# A nanobody against a putative quinol monooxygenase

The nanobody covered a mostly helical surface on a putative quinol monooxygenase from Acetobacteraceae, where two stretches of chain formed a patch rich in alanine and leucine, edged by charged residues. Every structure and binding outcome here came from prediction, and none was measured.

Target: MSRIALIVTFEVRPGCHAALLDLMRRHAAACLADEPGLERFDVLEAMDAAGRPDPLRLMLYEVFRDQAAREAHWAKPRHEATKAAFAPLIEGRSSQLCRLGPD

Starting nanobody: QVQLVETGGGLVQPGGSLRLSCTASGFTGGSAFSTWYRQAPGKQRELVAVIVNRVGITNYTDSVRGRFTISRDNTKNMVYLQMNSLKPEDTAVYYCNVFGSDSWGQGTQVTVSS

Here is the predicted structure of the unmutated complex.
Amino acid sequence: MSRIALIVTFEVRPGCHAALLDLMRRHAAACLADEPGLERFDVLEAMDAAGRPDPLRLMLYEVFRDQAAREAHWAKPRHEATKAAFAPLIEGRSSQLCRLGPD
Amino acid sequence: QVQLVETGGGLVQPGGSLRLSCTASGFTGGSAFSTWYRQAPGKQRELVAVIVNRVGITNYTDSVRGRFTISRDNTKNMVYLQMNSLKPEDTAVYYCNVFGSDSWGQGTQVTVSS
């Protein structure tokens, strides 16, 4: 069964980068602690060539064991609440669901 | 492990106000946000309000926006919901929750009736 990746990109509302980063790091840690089908949840700060963060972009890289794990993640009450919490911190959000290739 | 206690519900006339309180204990690590939910008879539990704990930024479901205010007292680990301009449609059991918890309190009943 193929693992599933989700790549999320946030357009961050000016002045909200630190708040969104903190929220998403705490969310990722909570998900990894109690969702056995969630294999990876990275919170990625975009940066320029000099290593300075771009305060207007934040990305997530999530890896699920299978489709059932992804569905279980989305069904948790935490998922809905987290979306409501980050909505006022962002200007936009996009995501791409991917199948991970062979190991 | 997480215990949640909601208080402040009651019977109130349309247009009235109530202030709900929530005490959370028994959780480890900081909570990223706190929430209020409600469940009306025959309906599923719905999200009402959220506050991002470290920065105080809030969001609300559309039906309560402008009437309800969620707030937090960091020193007491308390979460509040100030409910103004109450309508019969707000009648429900109200529950607080902390981020990531599957534990629920008993809730507090709010009844808006003439």
């Amino acid at each position: 069964m193929s693992r599933i990746a989700l790549i999320v990109t946030f357009e961050v509302r000016p002045g909200c980068h630190a708040a969104l980063l903190d929220l998403m790091r705490r969310h990722a840690a909570a998900c990894l602690a109690d969702e056995p089908g969630l294999e990876r949840f990275d919170v990625l700060e975009a940066m320029d060539a000099a290593g300075r963060p771009d305060p207007l972009r934040l990305m997530l890289y999530e890896v699920f064991r299978d489709q059932a794990a992804r569905e279980a993640h989305w069904a948790k009450p935490r998922h809905e609440a987290t979306k409501a919490a980050f909505a006022p911190l962002i200007e936009g959000r996009s995501s791409q669901l991917c199948r991970l290739g062979p190991d | 492990q997480v215990q949640l206690v909601e208080t402040g519900g009651g019977l109130v006339q349309p247009g009235g106000s109530l202030r709900l309180s929530c005490t959370a204990s028994g959780f480890t690590g900081g909570s990223a946000f706190s929430t209020w939910y409600r469940q009306a008879p025959g309906k599923q539990r719905e999200l009402v309000a959220v506050i991002v704990n470290r920065v105080g930024i809030t969001n609300y479901t559309d039906s309560v926006r402008g009437r309800f205010t969620i707030s937090r007292d960091n020193t007491k680990n308390m979460v509040y919901l100030q409910m103004n301009s109450l309508k019969p449609e707000d009648t429900a059991v109200y529950y607080c929750n902390v981020f990531g918890s599957d534990s629920w309190g008993q809730g507090t009943q709010v009844t808006v009736s003439s």

Numbering runs sequentially along each chain rather than by an antibody scheme. At the start, CDR1 lay against target L23, R26 and the helix bearing A81, T82 and A85. CDR2 spanned target A19 to L89, while CDR3 reached R26, H27, A30 and K76. Each mutant was built on, and compared with, the best design so far, called the working design.

## T35K

Binder T35, in CDR1, only grazed target A81. Replacing it with lysine was expected to reduce affinity sharply. The mutant could not be docked with confidence, so its contacts were unknown. A long, charged side chain probably had little room beside that helix.

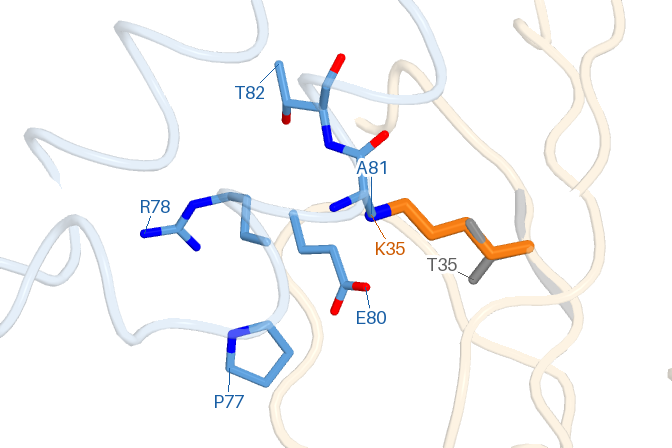
T35K laid onto the earlier pose near target R78, A81 and T82, with the old side chain gray, the new one orange and target residues blue. Only one of the repeated predictions is pictured each time, with dashes for its possible hydrogen bonds; only those that persist from model to model count as bonds in the text.

## F33S, T35N and T58Y

Binder F33 rested on target L23, A81, T82 and A85, whereas T35 brushed A81 and T58, in CDR2, brushed P88. Together the mutations were expected to reduce affinity greatly. No reliable pose emerged. Losing a ring that bridged both helices was a plausible cause, though the other mutations could have contributed.

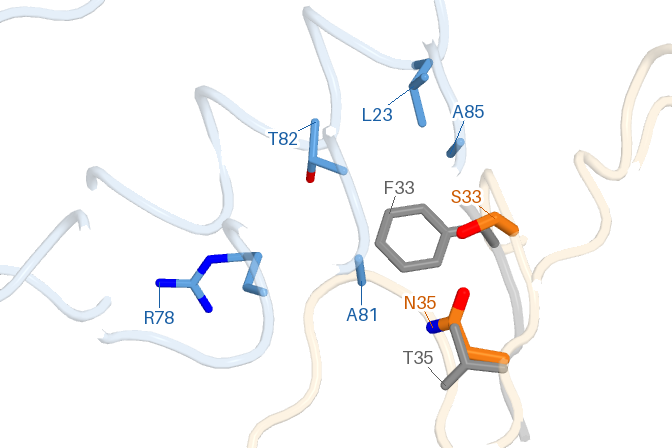
F33S and T35N with target L23, A81, T82 and A85.

## G30K, F33E and I57V

Binder G30 made a backbone hydrogen bond to target R26, F33 sat between the helices, and I57 lay against P88 and L89. A large reduction in affinity was expected for this mutant, and its placement was uncertain. Glutamate would be costly to bury in a nonpolar site, but a lysine near R26 and a shorter side chain at 57 were also suspects.

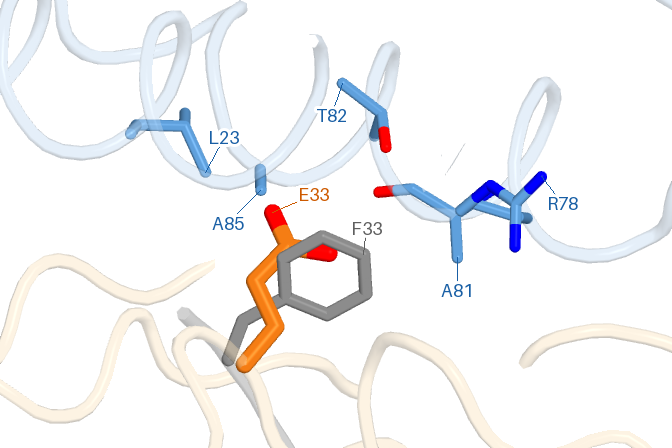
F33E laid onto the earlier pose among target L23, A81, T82 and A85.

## F33Y

This mutation added a hydroxyl to the ring that touched target L23, A81, T82 and A85. It was expected to enhance affinity, and the mutant became the working design. Y33 kept all that packing and formed hydrogen bonds to the T82 side chain and the backbones of R78 and T82. Binder R54 also gained contact with target A19. The hydroxyl apparently found polar partners without displacing the ring.

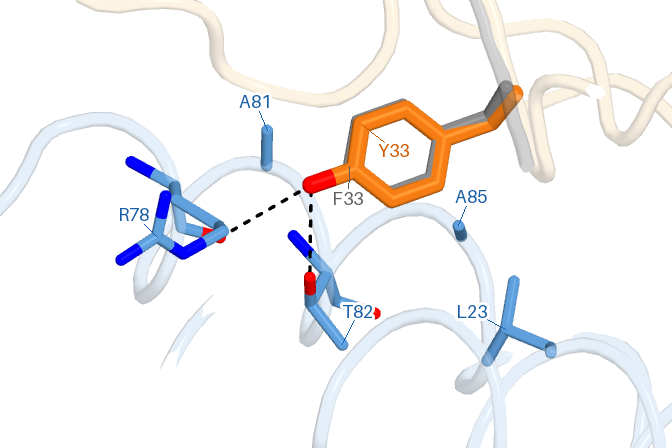
F33Y with target L23, R78, A81, T82 and A85.

## G30P and Y33I

Binder G30 bonded to target R26 through its backbone, and Y33 supplied both packing and hydrogen bonds. The pair of mutations was expected to reduce affinity. P30 preserved the backbone bond, but I33 lost A85 and the tyrosine's hydrogen bonds, while binder R54 and V55 came away from target A19. Isoleucine probably filled the site less well, although proline may have added strain.

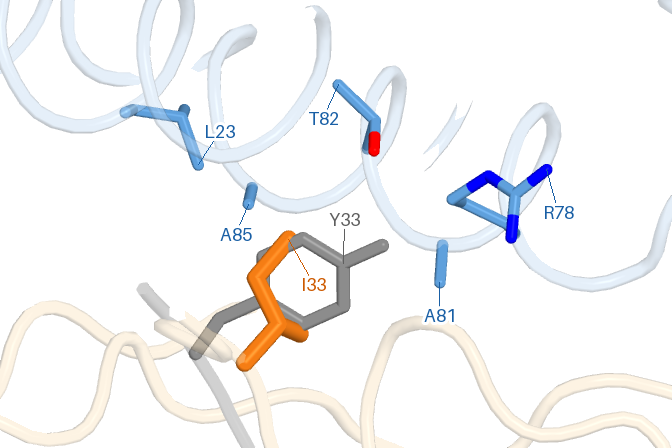
Y33I with target L23, A81, T82 and A85.

## G30D, A32F and F99Q

Besides the bond from binder G30 to target R26, these mutations involved A32, which touched L23 and R26, and F99, which lay across R26, H27 and A30. The combination was expected to reduce affinity. D30 held no lasting contact, F32 kept only R26, and Q99 merely skimmed R78. Binder R54 lost A19 as well. The cost likely came from loosening the grip around R26 at several points.

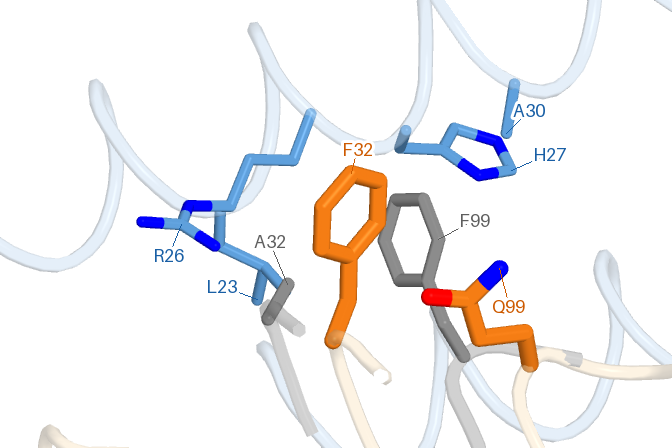
F99Q and A32F with target L23, R26, H27 and A30.

## A32P and R54S

Binder A32 sat against target L23 and R26. R54, which had formed a salt bridge with D22 in the starting model, now packed against A19 and D22. These mutations were expected to enhance affinity, and both entered the working design.

P32 kept the alanine's contacts, S54 scarcely reached A19, and a close approach between like charges, binder D102 and target D34, disappeared. Proline may have steadied CDR1, or relief of that repulsion may have helped. Neither mutation was tested alone.

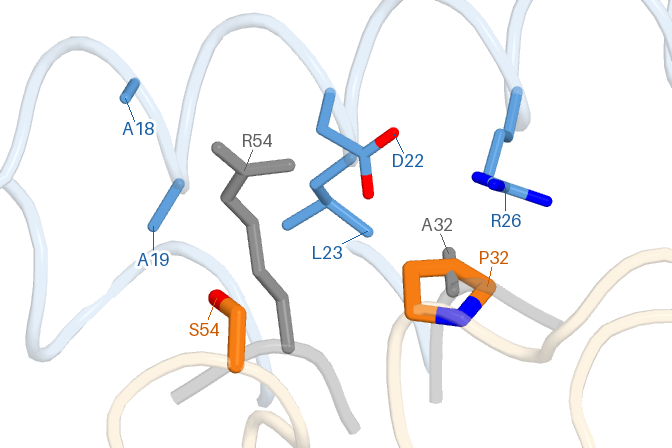
A32P and R54S with target A19, D22, L23 and R26.

## S31P and S101T

Neither binder S31, in CDR1, nor S101, in CDR3, had a persistent target contact. The mutant was expected to leave affinity about the same and was not adopted. P31 lightly touched target R26 and T101 stayed clear, suggesting that both positions were peripheral.

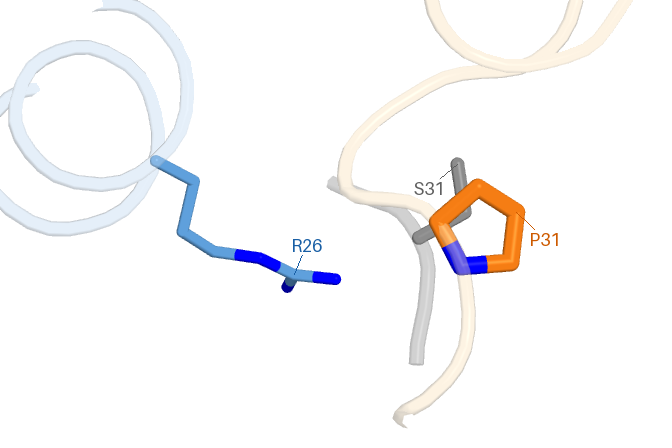
S31P beside target R26.

## G29Q and Y33L

In the working design, binder G29 made a backbone hydrogen bond to target R26, and Y33 hydrogen-bonded to T82 while packing between the helices. Affinity was expected to fall steeply with these mutations. Q29 lost its hold on R26. L33 still touched L23, A81, T82 and A85, but had no hydroxyl for T82. Nonpolar contact alone seemed insufficient, though removing glycine could also have distorted the loop.

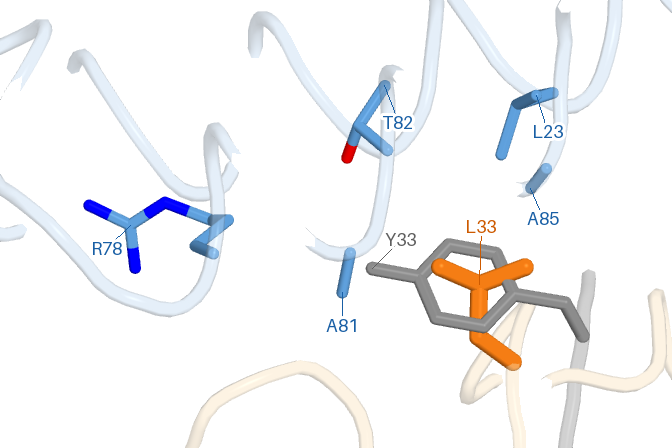
Y33L with target L23, A81, T82 and A85.

## P32Y and I57M

Binder P32 packed against target L23 and R26, and I57 against P88 and L89. The mutant was expected to reduce affinity substantially. Y32 packed on R26 and hydrogen-bonded to it but lost L23, M57 lost L89, and binder N59 no longer packed against P88. The new bond apparently could not repay the loss of contact with both leucines.

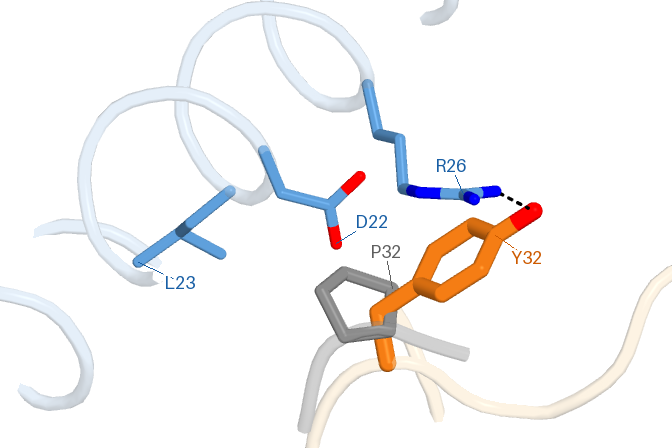
P32Y with target D22, L23 and R26.

## V52Y and F99E

Binder V52 nestled against target A85 and L89, while F99 covered R26, H27 and A30. A severe reduction in affinity was expected, and the modelling gave no trustworthy complex. Tyrosine may have been too bulky for the valine's place, and glutamate, despite the nearby arginine, would have lacked the ring's broad packing surface.

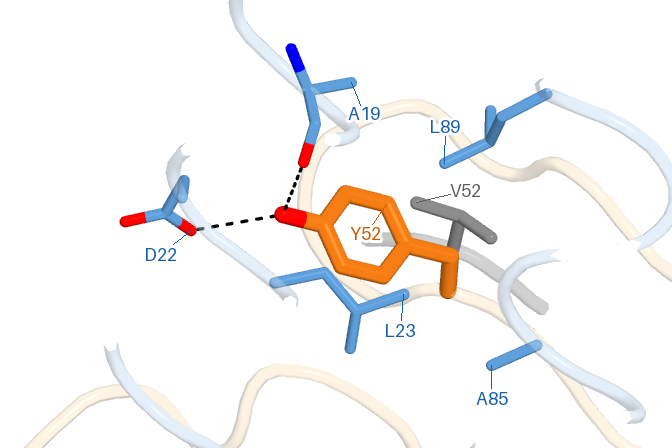
V52Y with target A19, L23, A85 and L89.

## N59G

Binder N59, in CDR2, hydrogen-bonded to the backbone of target A84 and leaned on P88. Removing its side chain was expected to reduce affinity. G59 lost the bond and retained only a glancing contact with P88. As a lone mutation, it pointed to the asparagine as a useful anchor at this end of the helix.

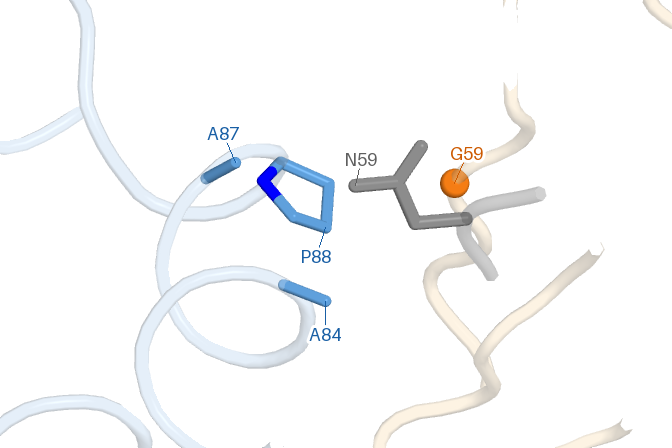
N59G with target A84, A87 and P88.

## G30N, S31P and S54A

Binder G30 held target R26 by its backbone, S31 had no regular partner, and S54 just reached A19. Essentially no change in affinity was expected, and the working design stood. N30 kept the backbone bond, P31 grazed R26, and A54 made no stable contact. Little of substance seemed to have been gained or lost.

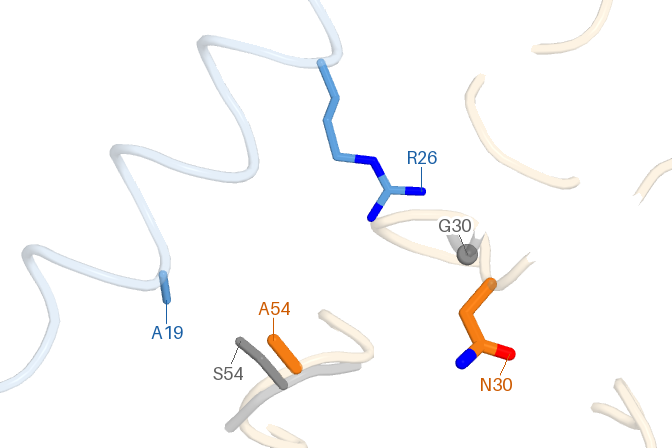
G30N and S54A with target A19 and R26.

## S101T

Binder S101, which lay clear of the target, was here mutated alone. Affinity was expected to stay much the same, and the mutation was not kept. T101 also made no lasting contact, so its extra methyl group presumably had nothing to pack against.

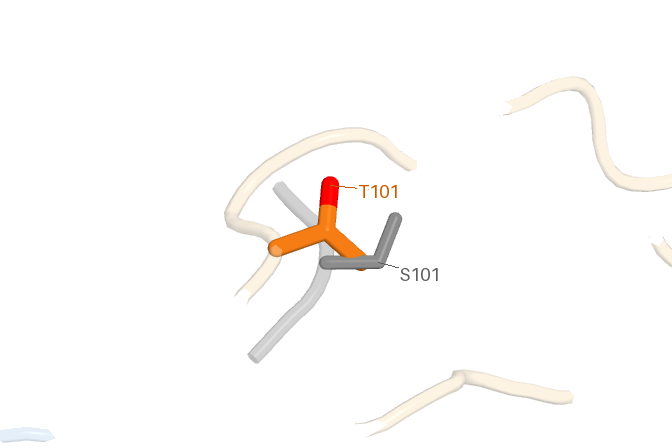
S101T, with no target residue near enough to be drawn.

## Y33H, V52E and I57F

Binder Y33 lay between the helices and bonded to target T82, V52 touched A85 and L89, and I57 touched P88 and L89. This mutant was expected to reduce affinity greatly.

H33 kept a hydrogen bond to T82 but lost L23, E52 hardly met A85, and binder N59 lost its packing on P88. F57 added target C16, binder Y37 and W104 reached P77, and binder L47 met A81. These scattered gains suggested a shifted fit that did not compensate for weaker central packing.

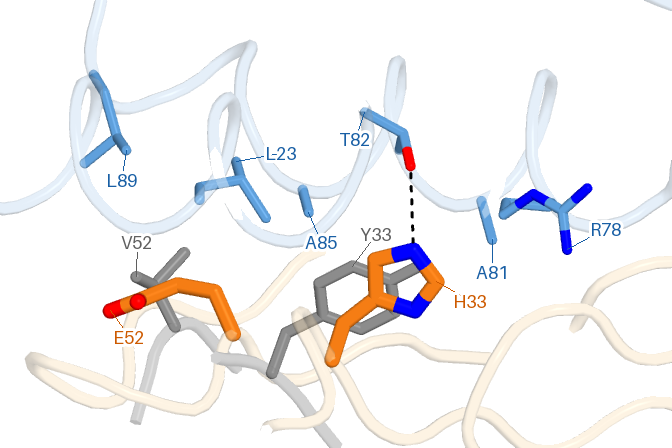
Y33H and V52E with target L23, T82, A85 and L89.

## G30I, S31P and S34D

Binder G30 made its backbone bond to target R26, while S31 and S34 had no consistent contacts. The mutations were expected to enhance affinity, and all were carried forward. I30 kept the bond, P31 brushed R26, and D34 made no steady contact, so the contacts did not explain the gain. A better-organized CDR1 was one possibility. S31P had appeared in neutral mutants, which hinted at the other mutations or the combination.

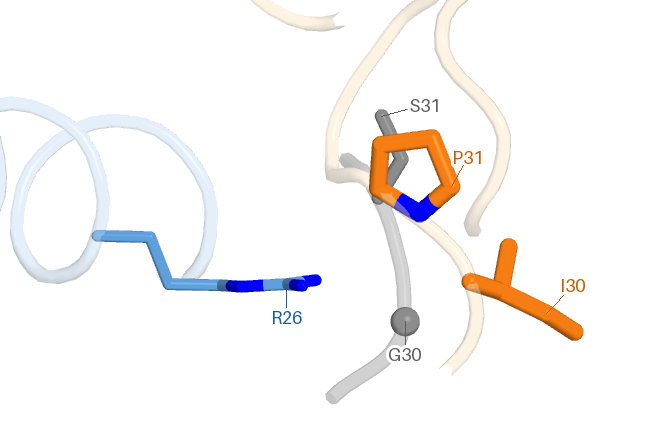
G30I and S31P beside target R26.

## The final design

That last mutant was the best overall, carrying G30I, S31P, A32P, F33Y, S34D and R54S. Its interface was modelled with confidence, and it was expected to enhance affinity greatly over the starting nanobody.

Final nanobody: QVQLVETGGGLVQPGGSLRLSCTASGFTGIPPYDTWYRQAPGKQRELVAVIVNSVGITNYTDSVRGRFTISRDNTKNMVYLQMNSLKPEDTAVYYCNVFGSDSWGQGTQVTVSS

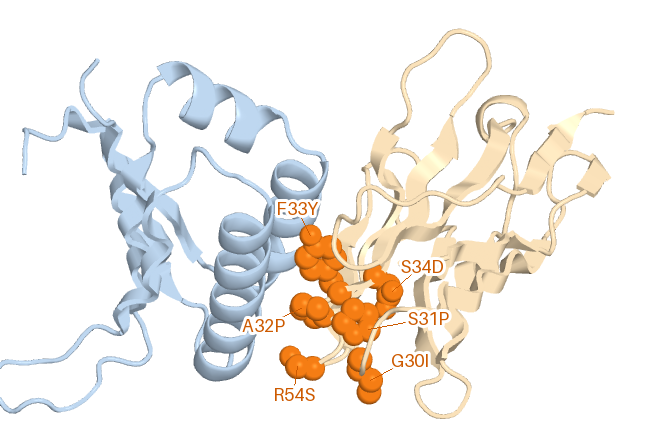
The final complex, with the target pale blue, the binder pale orange and side chains that differ from the start as orange spheres.

## What this target wants

The predictions favored tyrosine at binder position 33, with its ring against target L23, A81, T82 and A85 and its hydroxyl bonded to T82. Around it they favored compact hydrophobic residues: binder V50 and V52 on target A85, V55 on A19, I57 on P88 and L89, and framework L47 on A81 and A84. Binder N59 added a hydrogen bond to the A84 backbone.

At target R26, the preferred arrangement combined a backbone bond from binder position 30, a small proline at 32, and the F99 ring extending over H27 and A30. Positions 31, 54 and 101 appeared more tolerant, and the starting salt bridge to target D22 seemed dispensable.

The predictions argued against lysine at binder position 35 and against removing the N59 side chain. Less certainly, because these mutations came in groups, they disfavored replacing Y33, F99 or G29, putting aromatic bulk at 32 or 52, and bringing charge into the nonpolar center.